The site on this GST C-terminal domain-containing protein posed a mixed chemical problem. Its helices displayed acidic and amide side chains beside exposed leucine, methionine and aromatic groups, so a binder had to cover nonpolar surface without stranding the polar groups around it. No binding was measured: every outcome below was inferred from structures that were themselves predicted.

Target sequence: MVARQVELRTQINDVYELALMHKIGSTEERKIVMEKFAGAARAIIRYHEKVLEANGGNGHYFGDRVTYMDIVVLAFFCALNGQIAADMPQALDFFSEQSAPLLNKVYTTTAREPALAEFVASFRK

Starting nanobody: QVQLVESGGGLVQAGGSLRLSCAASGYTSRIKVMGWYRQAPGKERELVAGISTRLGITYYADSVKGRFTISRDNAKNTVYLQMNSLKPEDTAVYYCAAYRYGRGLQEYWGQGTQVTVSS

Predicted starting complex, target first:
């Protein structure tokens, strides 16, 4: 449980770093960073889609209710669709519903939680 | 929240070297990228070098490639800019910057340190 949480946060933090390096870099550096971003995204998707499939593909990492890892994915997709897309539009293609269907299901399922509505709304600015 | 303090600026002859330091304090664990910008009188601030905090990916402006090296001490939350083969056109105020994503882009800036390169 805790080891899987740390792993997901580390993977997401690497995506954040790569998106920011893409934002500040020149055209040449952006190509290199894009390749690294694609690799990081594929690693997240490959591992976590299998984990989610093992839980029945129901929009939750654990059981049938919202838990911490679901909220981590919610925060990531909120940032991805907001500021990361503004800085690096190509990032959306790597985490599309076609590429990451079960991760996207965690995002949409968790975003429906009324208790998280203000959290979700805070990413629009 | 995050405070950035630069040091190491000064006056140096062309061809000389300086090492700038930027110490970060406060909520530093979520900083993802740090970098150095510079602003010469009458010019816009420009990115000089950047480094990602975990992956160690670096960026350099073309004007400084091969002469400047950015590095990071993770234990001290400190970023360095080693400036070699300095030229008069490197004269500027050098600013440290730090970036993170949160509920938007968060930017933090130091107060700047003067670098003057005499011919």
């Amino acid at each position: 449980m805790v080891a899987r949480q740390v792993e997901l946060r580390t993977q997401i933090n690497d995506v954040y770093e790569l998106a920011l390096m893409h934002k500040i870099g020149s055209t040449e550096e952006r190509k290199i960073v894009m390749e690294k971003f694609a690799g990081a995204a594929r690693a997240i998707i490959r591992y976590h889609e299998k984990v989610l499939e093992a839980n029945g593909g129901n929009g939750h990492y654990f059981g049938d209710r919202v838990t911490y890892m679901d909220i981590v994915v919610l925060a990531f997709f909120c940032a991805l669709n907001g500021q990361i897309a503004a800085d690096m539009p190509q990032a959306l293609d790597f985490f599309s519903e076609q590429s990451a269907p079960l991760l996207n299901k965690v995002y949409t399922t968790t975003a429906r939680e009324p208790a998280l509505a203000e959290f979700v709304a805070s990413f629009r600015k | 929240q995050v405070q950035l303090v630069e040091s190491g600026g000064g006056l140096v002859q062309a061809g000389g070297s300086l090492r700038l330091s930027c110490a970060a304090s406060g909520y530093t664990s979520r900083i993802k990228v740090m970098g150095w910008y510079r602003q010469a009188p009458g010019k816009e601030r420009e990115l000089v070098a950047g480094i990602s905090t975990r992956l160690g990916i670096t960026y350099y402006a073309d004007s400084v490639k091969g002469r400047f090296t950015i590095s990071r001490d993770n234990a001290k939350n400190t970023v360095y800019l080693q400036m070699n083969s300095l030229k008069p056109e490197d004269t500027a105020v050098y600013y440290c910057a730090a970036y993170r994503y949160g509920r938007g882009l968060q930017e933090y800036w130091g107060q700047g340190t003067q670098v003057t390169v005499s011919s």

Residues were numbered sequentially along each chain, not by an antibody scheme. Each mutant was compared with the parent sequence, the best nanobody up to that point.

## Mutant 1

Ser52 to Gly and Leu55 to Ser, in the binder's CDR2 loop, greatly underperformed in silico. Ser52 had hydrogen-bonded to target Glu17, and Leu55 had covered target Asp14, Glu17 and Leu18. The mutant could not be placed reliably on the target. Losing both a hydroxyl and a nonpolar side chain may have unseated the loop.

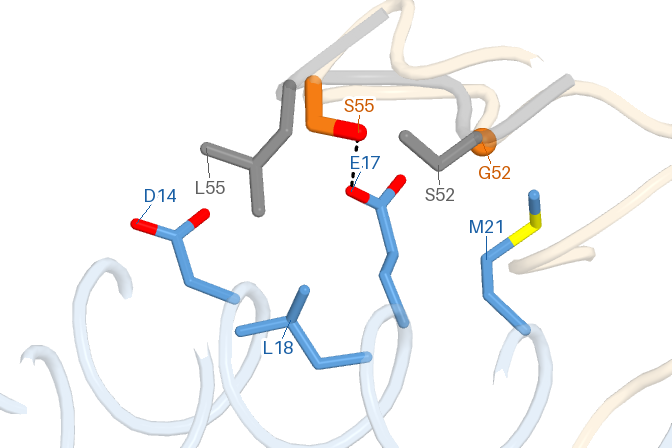
Ser52 to Gly and Leu55 to Ser (old side chains gray, new orange) beside target Asp14, Glu17, Leu18 and Met21 (blue). Throughout, dashed lines are the polar contacts of just the one model drawn; the text counts only contacts that most of the models share.

## Mutant 2

Tyr101 to Phe, in CDR3, was predicted to be harmless but was not retained. The ring still lay against target Tyr16, Leu20 and Ile84, while giving up Ala19, Gln83 and a hydrogen bond to Asp87. The hydroxyl appeared dispensable, although new contacts from binder Tyr99 and Leu105 may have compensated.

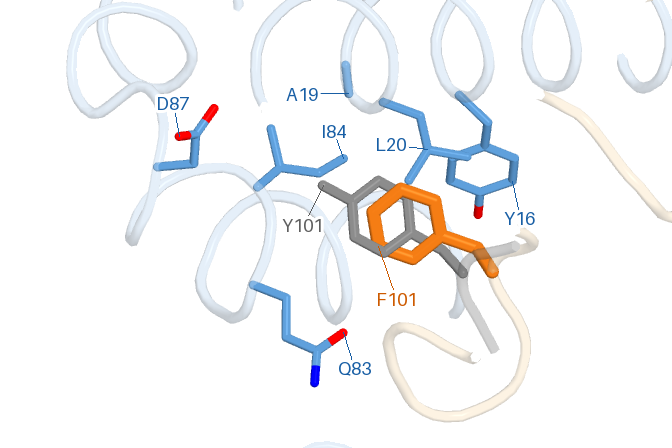
Tyr101 to Phe among target Tyr16, Leu20, Ile84 and Asp87.

## Mutant 3

With Thr53 to Leu in CDR2, the modelled interface improved, and the change was carried forward. Threonine had hydrogen-bonded to target Glu17, which leucine only grazed, and binder Ile57 lost contact with target Met21. The contacts did not explain the gain.

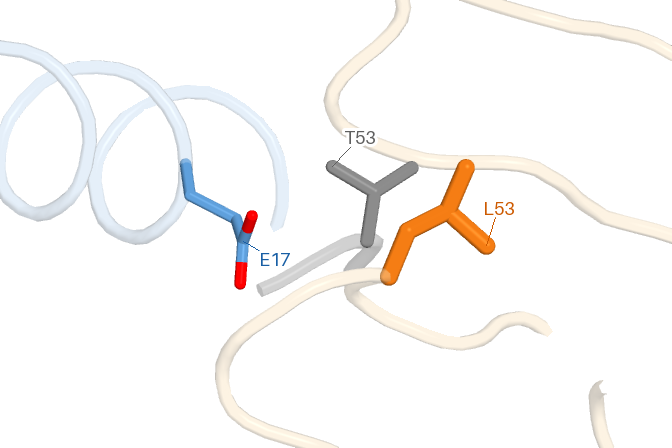
Thr53 to Leu beside target Glu17.

## Mutant 4

Lys32 to Gln, in CDR1, raised predicted affinity sharply and entered the parent sequence. Glutamine kept lysine's hydrogen bond to target Asn13 and its contacts with Glu17 and Leu20, and also reached Tyr16. Binder Arg54 gained contact with target Thr10. A neutral amide may have been cheaper to bury on this partly nonpolar surface than a charged amine.

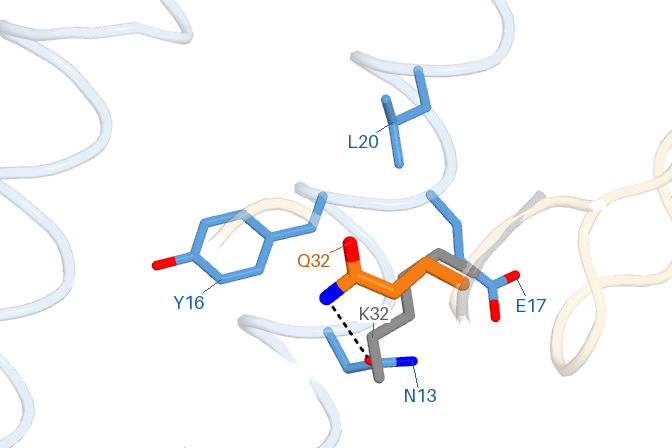
Lys32 to Gln with target Asn13, Tyr16, Glu17 and Leu20.

## Mutant 5

Tyr59 to Gln in CDR2 and Arg103 to Gly in CDR3 left predicted affinity about level, and neither was kept. Gln59 exchanged contacts with target Gly25 and Ser26 for a hydrogen bond to the backbone of target Met21. Gly103 surrendered nearly all of arginine's contact with target Phe119, Ser122 and Phe123. The changes may have offset each other, or each may have mattered little.

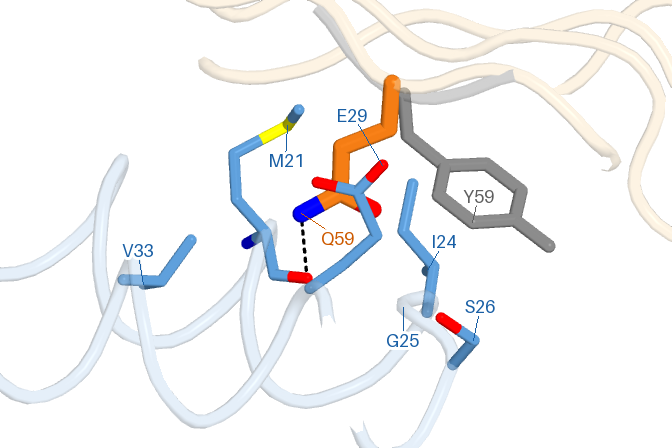
Tyr59 to Gln near target Met21, Gly25, Ser26 and Glu29.

## Mutant 6

Gln32 to Asn underperformed the parent sequence in silico. The CDR1 side chain still touched target Glu17 and Leu20 but lost Tyr16 and the hydrogen bond to Asn13. With one less methylene, the amide probably lacked the necessary reach.

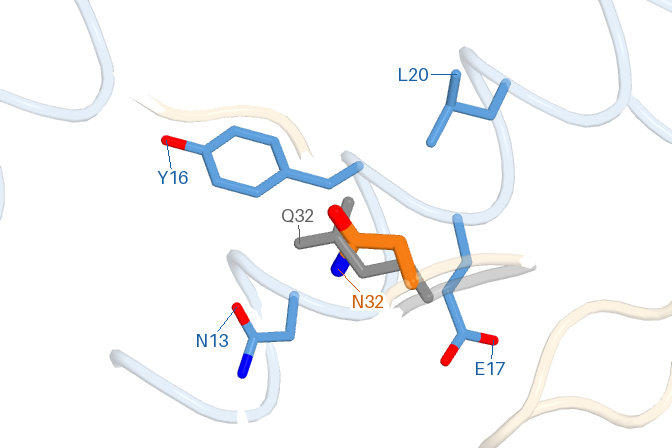
Gln32 to Asn with target Asn13, Tyr16, Glu17 and Leu20.

## Mutant 7

Arg103 to Pro and Gln106 to Leu, both in CDR3, were together predicted to be helpful and were carried forward. Proline stayed against target Ser122 and Phe123, without arginine's hydrogen bond or its contact with Phe119. Leu106 rested on target Gln83, whereas glutamine had lacked a steady partner. The backbone of binder Gly102 also bonded to Gln83, while binder Leu105 withdrew from it. Proline may have stiffened a favorable loop shape, but neither change was tested alone.

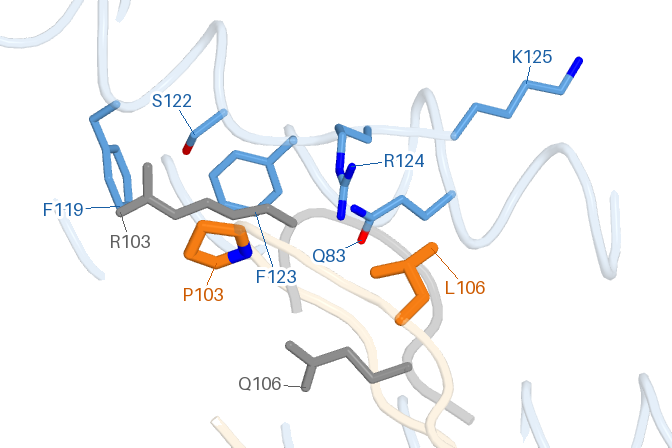
Arg103 to Pro and Gln106 to Leu near target Gln83, Phe119, Ser122 and Phe123.

## Mutant 8

After Leu106 to Tyr, the modelled interface deteriorated severely. Tyrosine left target Gln83 and merely brushed Phe123. The backbone hydrogen bonds from binder Gly102 to target Gln83 and from binder Gly104 to target Ser122 both disappeared, suggesting that the larger ring had displaced CDR3.

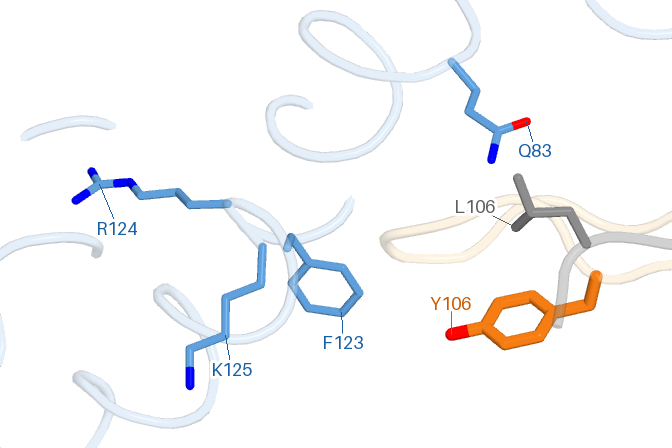
Leu106 to Tyr near target Gln83 and Phe123.

## Mutant 9

Pro103 to Gly combined with Leu106 to Arg caused a steep fall in predicted affinity. Glycine scarcely reached target Ser122 and Phe123, arginine found no lasting partner, and binder Gly102 lost its bond to target Gln83. Greater loop flexibility, a charge in place of a nonpolar contact, or both could have been responsible.

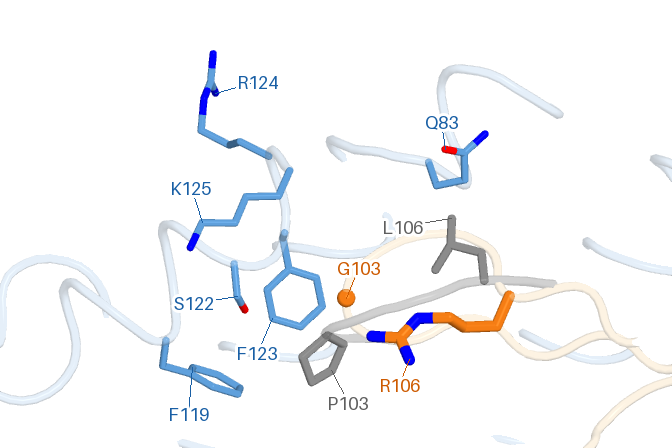
Pro103 to Gly and Leu106 to Arg near target Gln83, Ser122 and Phe123.

## Mutant 10

Ile57 to Phe in CDR2, with Pro103 to Asn in CDR3, was predicted to be very harmful. Phe57 kept target Met21 and Lys36 and added target Val33, while Asn103 bonded to the backbone of target Ser122. However, binder Gln32, Gly102 and Gly104 all lost their hydrogen bonds to the target. These losses probably outweighed the local gains, though they could not be assigned to either change.

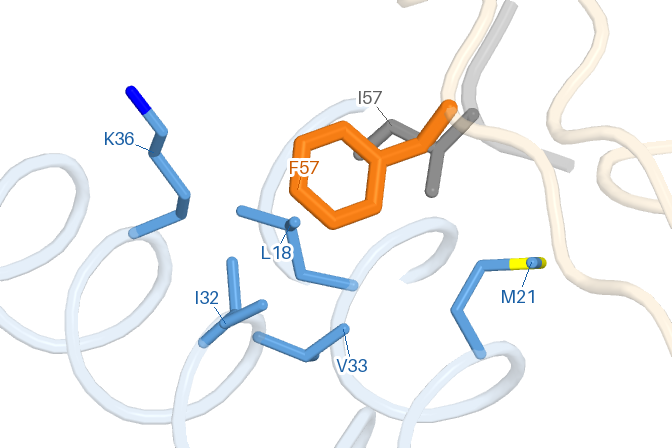
Ile57 to Phe among target Met21, Val33 and Lys36.

## Mutant 11

Gly104 to Ala underperformed by a wide margin in silico. Alanine touched target Phe123, but glycine's backbone bond to target Ser122 was gone, and binder Gly102 and Leu106 both released target Gln83. This stretch of CDR3 may have needed a conformation or close approach that even a methyl group hindered.

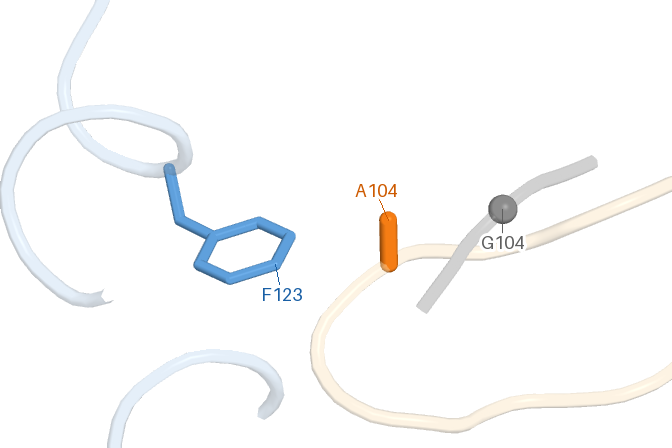
Gly104 to Ala beside target Phe123, with the old binder laid onto the new pose.

## Mutant 12

Tyr101 to Arg lowered predicted affinity. Arginine lay against target Asn13 and Tyr16, abandoning the nonpolar patch of Ala19, Leu20 and Ile84, and formed no salt bridge with Asp87. Given the earlier tolerance of phenylalanine, the aromatic ring seemed to be what this CDR3 position required.

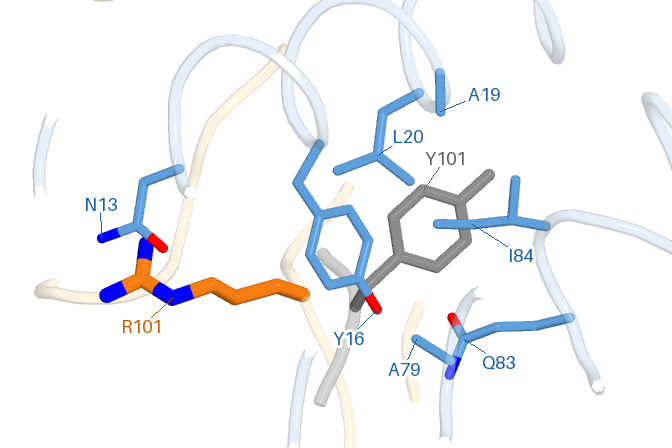
Tyr101 to Arg among target Asn13, Tyr16, Leu20 and Ile84.

## Mutant 13

With Arg54 to His and Leu55 to Arg in CDR2, the modelled interface deteriorated. The salt bridge to target Asp14 moved from position 54 to 55, and His54 hydrogen-bonded to the same aspartate. Packing against target Thr10 and Glu17 was lost, however, so preserving the charge pair was apparently not enough.

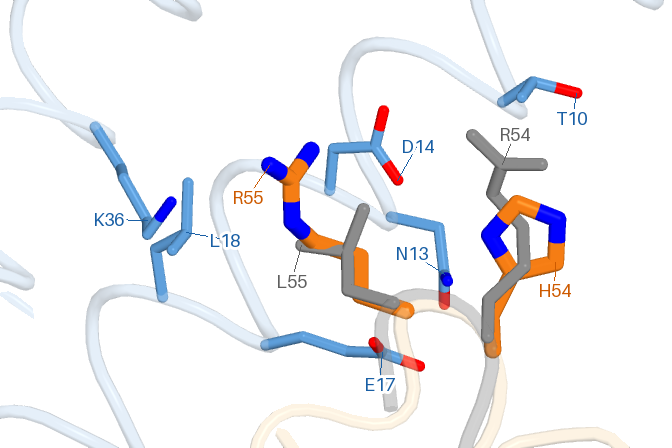
Arg54 to His and Leu55 to Arg with target Thr10, Asp14, Glu17 and Leu18.

## Mutant 14

Leu55 to Phe in CDR2 and Gly102 to Glu in CDR3 were jointly predicted to be strongly harmful. Phe55 kept leucine's contacts and reached target Lys36, which binder Ile57 released. Glu102 lost glycine's backbone bond to target Gln83 and formed nothing stable instead. That loss was a plausible cause, but crowding in CDR2 could not be excluded.

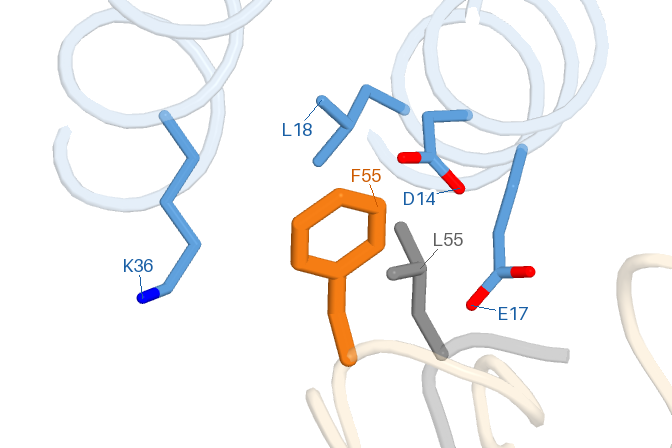
Leu55 to Phe with target Asp14, Glu17, Leu18 and Lys36.

## Mutant 15

On changing Arg100 to Ile in CDR3, predicted affinity fell sharply. Arginine had only skimmed target Leu20, and isoleucine made no persistent contact. Yet binder Gly102 and Gly104 lost their backbone bonds, and Leu106 left target Gln83. Arg100 may therefore have supported a loop shape that the beta-branched isoleucine could not.

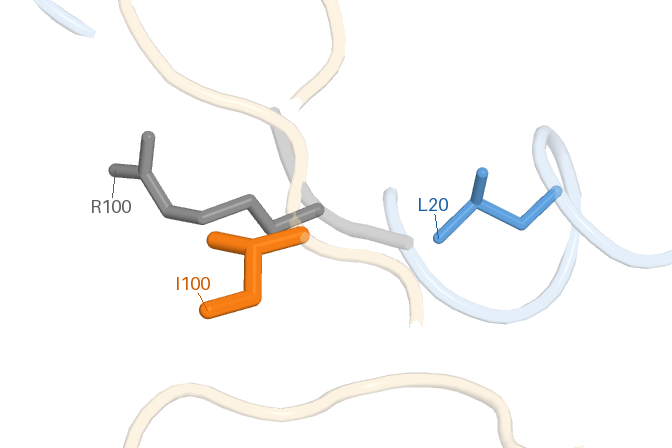
Arg100 to Ile near target Leu20.

## Overall result

Mutant 7 was the best design and far outperformed the starting nanobody in silico. It carried Lys32 to Gln, Thr53 to Leu, Arg103 to Pro and Gln106 to Leu.

Final sequence: QVQLVESGGGLVQAGGSLRLSCAASGYTSRIQVMGWYRQAPGKERELVAGISLRLGITYYADSVKGRFTISRDNAKNTVYLQMNSLKPEDTAVYYCAAYRYGPGLLEYWGQGTQVTVSS

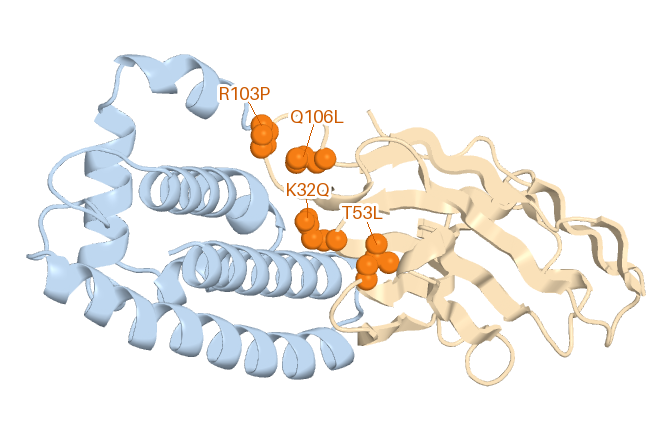
The final complex, with the target pale blue, the binder pale orange and the side chains changed from the start as orange spheres.

Along the target helix bearing Asn13, Asp14 and Glu17, the predictions favored a neutral amide of glutamine's length at binder position 32. In CDR2 they favored keeping small, polar Ser52, cationic Arg54 and aliphatic Leu55 and Ile57, although these were varied only in paired changes. Leucine was preferred to threonine at 53 without an evident contact to explain it.

In CDR3, the predictions favored an aromatic ring at 101 against target Tyr16, Leu20 and Ile84. They also favored a loop whose backbone could bond to target Gln83 and Ser122, as it did with binder Arg100, Gly102, Pro103, Gly104 and Leu106. The changes to avoid were a shorter amide at 32, isoleucine at 100, arginine at 101, and added bulk at 104 or 106. New side-chain contacts were not predicted to pay off when they came at the cost of the loop's backbone hydrogen bonds.